Designing a minibinder against a TetR family regulator

The surface we are covering belongs to a TetR family transcriptional regulator from Microbacterium. It is a patch of helices and loops, with a tyrosine, prolines and a leucine set among mostly acidic charges. The structures and binding effects you will meet are all computed, and none is measured.

The target: MSDTKNGRTDYGTGKEALIRAAIRAVATGGLRRLTYRSVAAEAGVAHGLVVHHFGSIQNLLHEALRFAATESLALSSFYPPVDTVDEFAEGLAELAEKDAAVQAFQYELVLESRRDPALVPEIEAYHAQYRAAIHRQLHHFGLRDEALTDLVWATLDGIVFQQTALGRTETSRASLERLRSLLRGLMSERAHS

The starting binder: SEEEREEMKEVLLEIIKEYFEKLDIIIRIKHFRGFLSEEEAKKIKERLEKLKKEYKKMSLEELIELEKELRKLSKKLIALS

Predicted complex (target, then binder):
Amino acid sequence: MSDTKNGRTDYGTGKEALIRAAIRAVATGGLRRLTYRSVAAEAGVAHGLVVHHFGSIQNLLHEALRFAATESLALSSFYPPVDTVDEFAEGLAELAEKDAAVQAFQYELVLESRRDPALVPEIEAYHAQYRAAIHRQLHHFGLRDEALTDLVWATLDGIVFQQTALGRTETSRASLERLRSLLRGLMSERAHS
Amino acid sequence: SEEEREEMKEVLLEIIKEYFEKLDIIIRIKHFRGFLSEEEAKKIKERLEKLKKEYKKMSLEELIELEKELRKLSKKLIALS
């Protein structure tokens, strides 16, 4: 019998370690690598612990998605609103570089949701959170165009996607600065109209 | 006007609440990844818990300064790597 059986250690540190192992397994080998055995091997534990914490691989996948989305949003500069365009999306290229596995995991699941309807509500929920954060930021800058919100979201998502797949952090930085320049121009036009 | 000040205060209270939630998550992430010691994390969390008890009673000017401090702290913690 474990000293920490069904205690705080089992529900805290151990559970998070398994979630991170699942994220890495999917990020490197795709959803086919998401098995009790592969997750346990990645985490360096017995696979019974995976069953204990999650009950099923599908539950692990869903918890891992929610965990990854929560972490990505919290580390972003998209919310709460910032005062200047210079601060908007600050550090995004660096985040994408350092957390490529987390991003790759999420992109795998976005595409998988085309084949697995159970994933759609969770994908839609976290995408809506990002869009809402960008919408609020643009409104804070005085930019109230819904199509602009969608354009900026698609642009940021595309930059992160390409960096996750191909690297080239410097290209991402340059693209982000160009986006900031375009936003400054739009803000200037509104101030003069 | 007093109406404008109250509206600004309501916005700042919401933003500050979001920073508290965001910072709780960031601290956990950075501590887990080894960029923030247990003692450093504890000190920051204790400071945040004190502010969580006090911020709703702050003046508009105090809330403006608090938002700036929380934003700065958020940037600092995110940069740890």

The binder has 81 residues. Its first helix runs from the target's Y79 and P80, past A74 and L75, to E16 and R20, while its third faces the target's E87 and E90. Every edit is to the binder, and each variant is built on the best so far, which we call the working design.

We begin with Y19S, in the first helix. Its affinity probably sinks far below the working design's. The tyrosine rests against the target's P80, a favorable pairing of aromatic ring and proline, and serine hardly reaches it. New contacts form with the target's P81, but the salt bridge from binder R71 to target E87 goes.

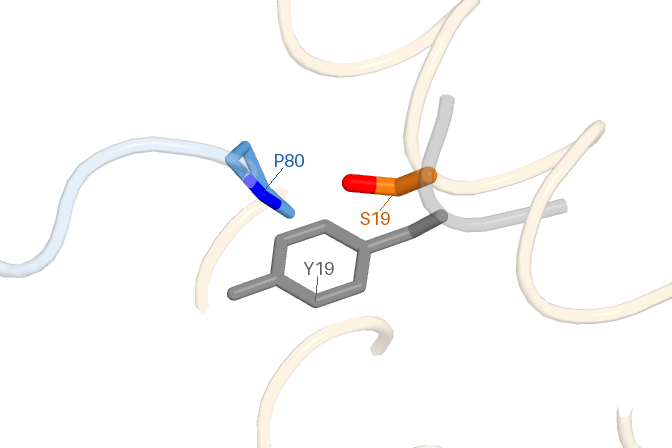
Y19S beside the target's P80, with the old side chain gray, the new one orange and target residues blue. Only one of the repeated predictions is pictured each time, with dashes for its possible hydrogen bonds; only those that persist from model to model count as bonds in the text.

One position earlier, E18Y greatly impairs predicted binding. The glutamate lies against the target's Y79 and pairs with its R136. Tyrosine touches both, plus P80, but gives up the charge pair, and binder K75 loses its bridge to target E90. The stiff ring may fit poorly here.

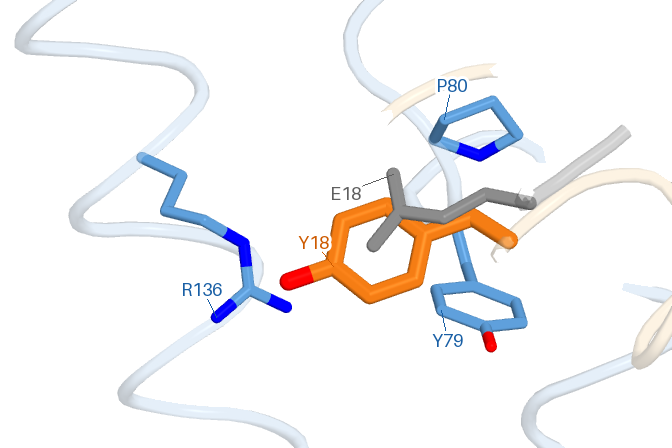
E18Y with the target's Y79, P80 and R136.

According to the prediction, Y19G binds far worse than the working design. With no side chain, the position has no lasting hold on the target's P80. Glycine also tends to destabilize helices, which may add to the cost.

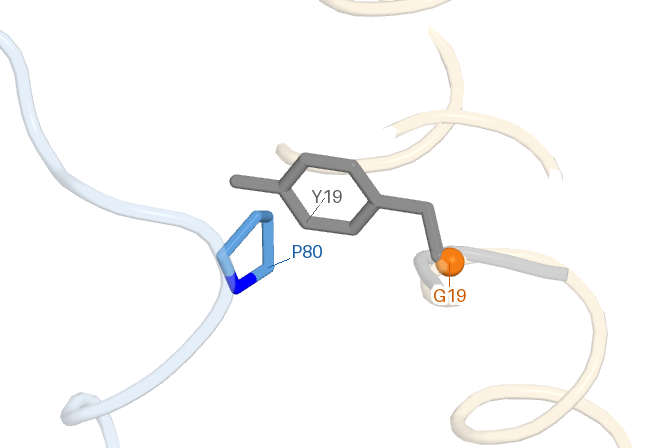
Y19G beside the target's P80.

Now take I25M, I29R and F32Y together, all in the first helix. Affinity probably drops a long way. The original residues cover the target's A74, E71 and L75, and E16 and R20, respectively. The variant cannot be placed reliably on the target, so we have no new contacts to read and no single edit to blame.

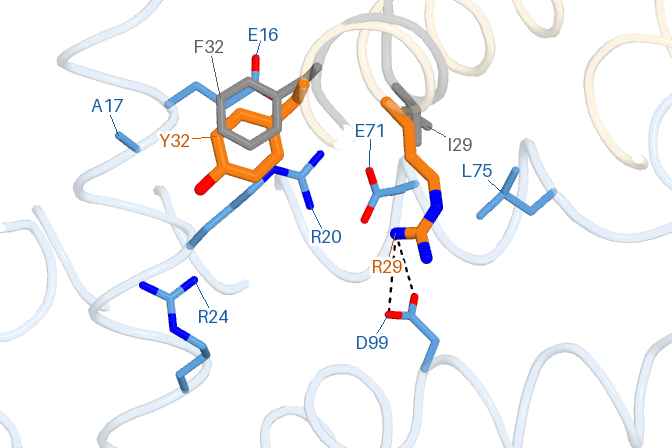
I29R and F32Y among target residues including E16, R20, E71 and L75.

Combining R28P, F32Y and K75Q impairs predicted binding. Proline removes the salt bridge to the target's E16 and may kink the first helix. Tyrosine keeps target R20 but leaves E16, and in the third helix, neutral glutamine only grazes the target's E87 and E90. Any of these could contribute.

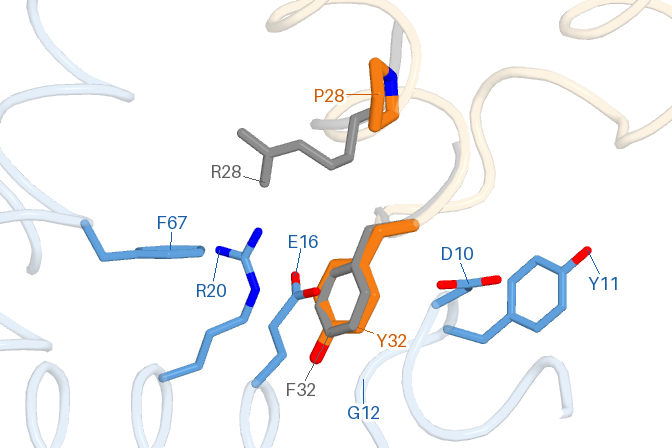
F32Y and R28P near the target's E16 and R20.

With K22F, I26T and S81Q, the prediction is far worse binding. Originally, K22 lies against the target's A74 and Y79 and hydrogen bonds to the backbone of S76 and Y79. Binder I26 skims A74 and L75, and S81, at the chain's end, meets target K98. No dependable binding arrangement emerges for the variant.

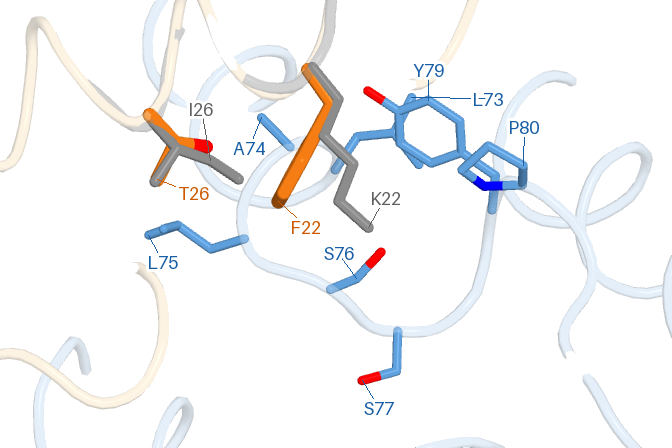
K22F and I26T, laid onto the earlier design's pose, near the target's A74, L75, S76 and Y79.

What about K22I alone? Affinity probably falls far below the working design's, and the binder's placement is again uncertain. Isoleucine's side chain cannot donate hydrogen bonds, which suggests that lysine's grip on the target's loop backbone helps position the binder.

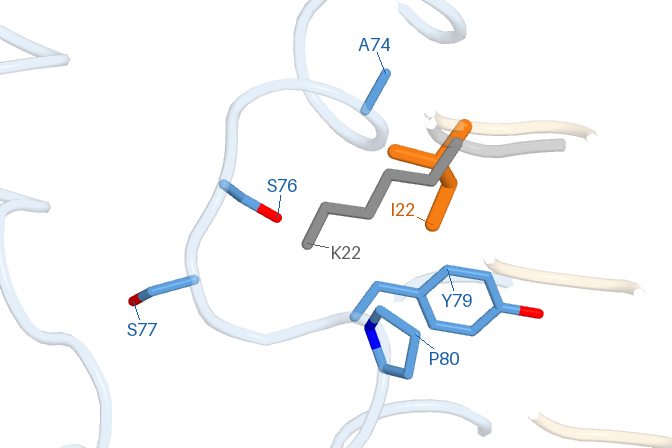
K22I near the target's A74, S76 and Y79.

The trio I15M, E18F and K22F sharply weakens predicted binding. These positions normally meet the target's P80, Y79 and R136, and the backbone nearby. The model finds no trustworthy fit. Losing K22 could be enough to explain that, though we cannot separate the edits.

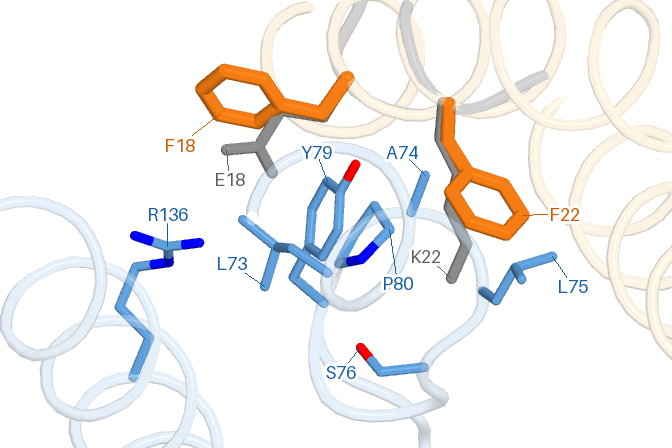
K22F and E18F, laid onto the earlier design's pose, near the target's A74, Y79, P80 and R136.

Over in the third helix, K75E is predicted to bind far worse. Lysine bridges the target's E87 and E90, whereas glutamate puts a negative charge beside E87. Attraction presumably gives way to repulsion.

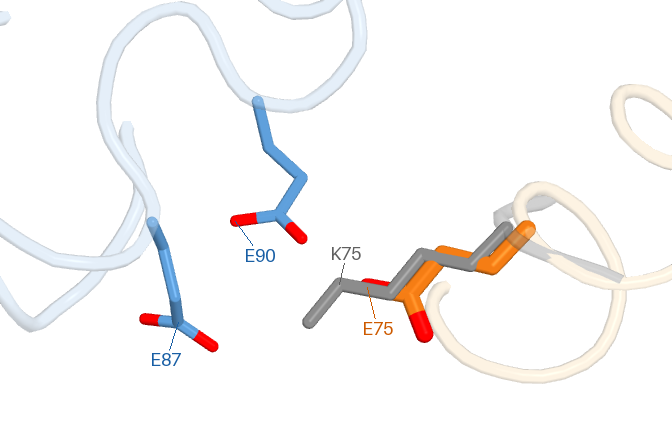
K75E facing the target's E87 and E90.

Next come E18M, F32Y and E67K. Affinity probably rises above the working design's. Flexible methionine spreads over the target's Y79, P80 and R136, and Y32 keeps the contacts with E16 and R20. Position 67, in the third helix, goes from no stable contact to a salt bridge with target D83. Binder E21 and K22 gain hydrogen bonds to Y79 and the A74 backbone, and I25 reaches E71, although binder R33 loses its bridge to E71.

We cannot credit any one edit, but notice that the bridge from position 18 to target R136 is dispensable in this setting. All three edits go into the working design.

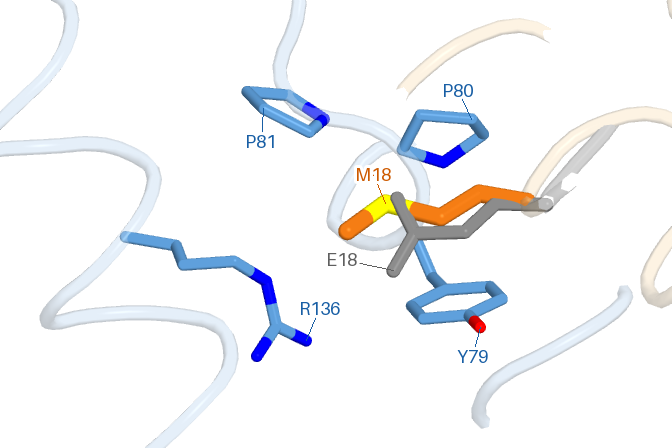
E18M with the target's Y79, P80, P81 and R136.

On this background, Y19R impairs predicted binding. Arginine still lies against the target's P80, but binder K22 loses its hydrogen bond to A74 and I25 loses E71. Simply touching the proline seems insufficient, and tyrosine may seat the helix better.

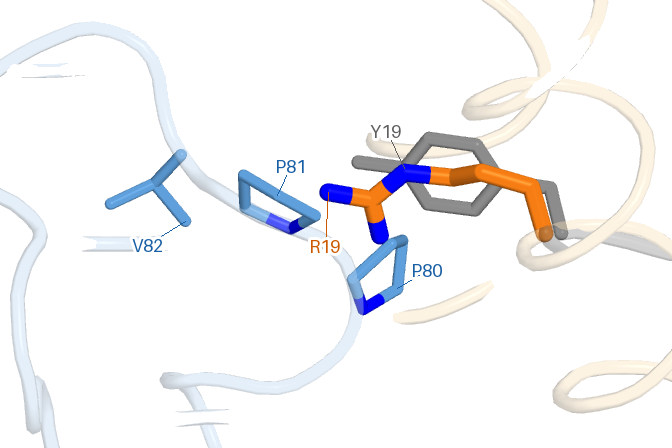
Y19R near the target's P80, P81 and V82.

According to the prediction, R71K binds better than the working design. Arginine at this third-helix position pairs with the target's E87, while lysine pairs with both D83 and E87. The charge is unchanged, so the gain plausibly comes from where it sits. We carry this edit forward too.

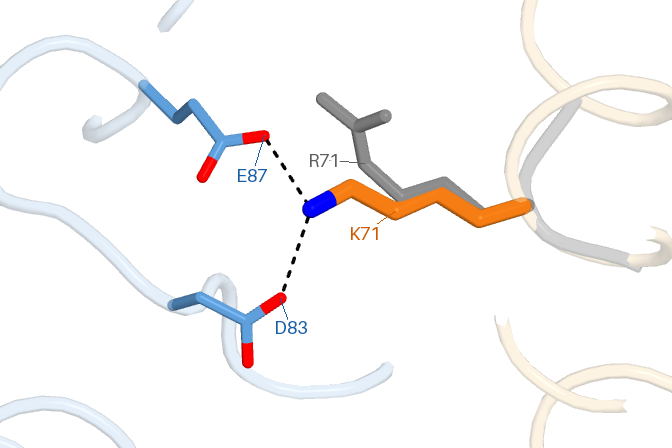
R71K with the target's D83 and E87.

With Y19N, I25M and Y32M, affinity probably sinks a long way. Asparagine still meets the target's P80, and M32 adds G12 and E16 to its contact with R20. However, M25 keeps only A74, abandoning T70 and E71. Binder K22 shifts from A74 toward Y79, and R33 replaces R28 as the partner of target E71. The loss could come from any of the edits.

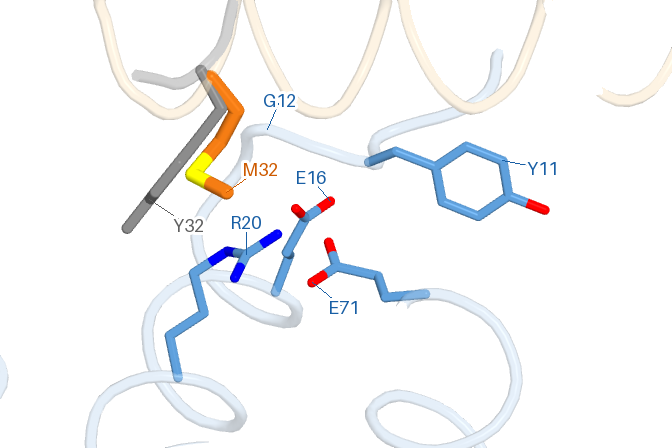
Y32M among target residues including G12, E16 and R20.

V11Y, early in the first helix, leaves predicted binding about where it is. Valine has no regular partner on the target. Tyrosine reaches its H140, lying against it and forming a hydrogen bond, and binder I15 picks up P81. The contacts don't explain why this brings no benefit, and we keep valine.

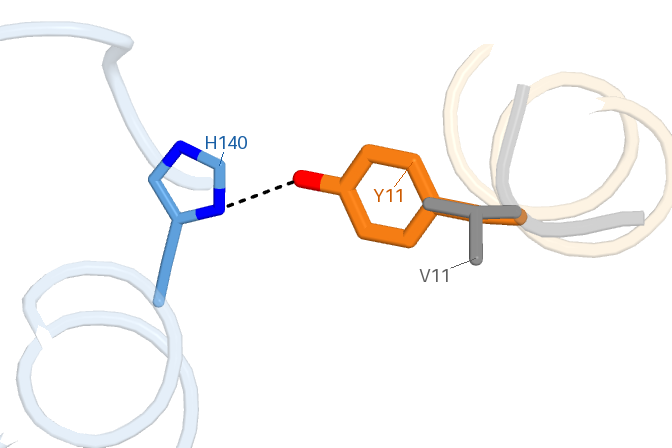
V11Y beside the target's H140.

The variant with Y19W, E21I and R28Y is predicted to bind far worse. Tryptophan stays against the target's P80, but isoleucine gives up the hydrogen bond to Y79. Y28 touches and hydrogen bonds to target E16, replacing salt bridges to E16 and E71. Binder K22 gains Y79 and P80 but loses its bond to A74, while I15 loses P80 and I25 loses E71. The lost polar pairings may matter, but none is tested alone.

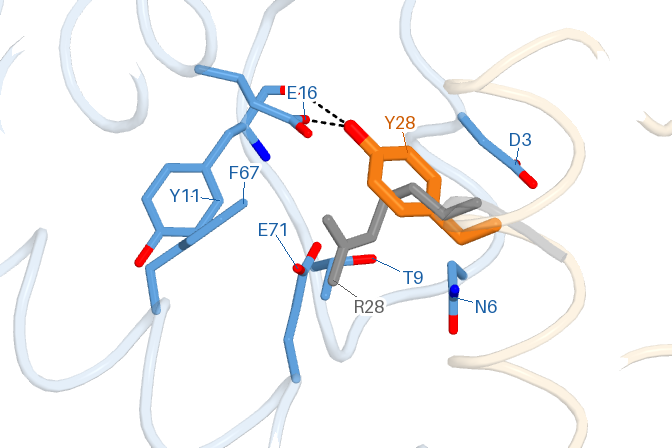
R28Y among target residues including E16, F67 and E71.

The best design overall therefore carries E18M, F32Y, E67K and R71K. It is predicted to bind better than the start, with a confidently modelled interface.

Its sequence: SEEEREEMKEVLLEIIKMYFEKLDIIIRIKHYRGFLSEEEAKKIKERLEKLKKEYKKMSLEELIELKKELKKLSKKLIALS

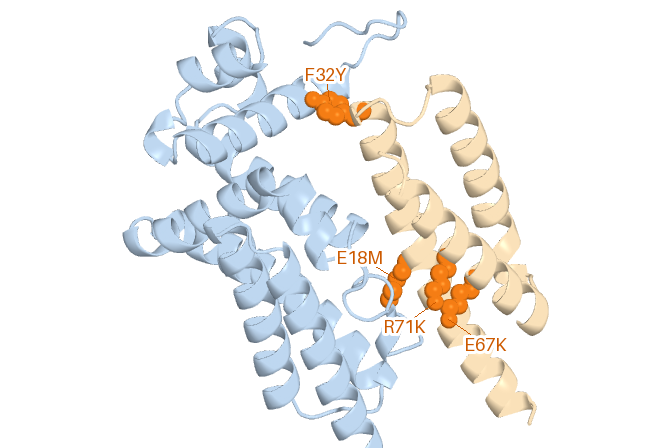
The final complex, with the target pale blue, the binder pale orange and the changed side chains as orange spheres.

So what does this target want? Around its Y79 and P80, the predictions favor a largely nonpolar cover from binder I15, M18 and Y19, with hydrogen bonds from E21 and especially K22, which reaches the backbone. Further along, the favored design lays I25 and I29 over the target's A74 and L75, with I78 also on L75. It pairs R28 and R33 with acids and sets Y32 against target R20, although the evidence for these positions comes from combined edits or contacts alone. Opposite the target's D83, E87 and E90, the predictions favor positive charge, supplied by lysines at 67, 71 and 75.

They argue against shrinking Y19 or swapping it for arginine, making position 22 hydrophobic, placing tyrosine at 18, or putting an acid at 75.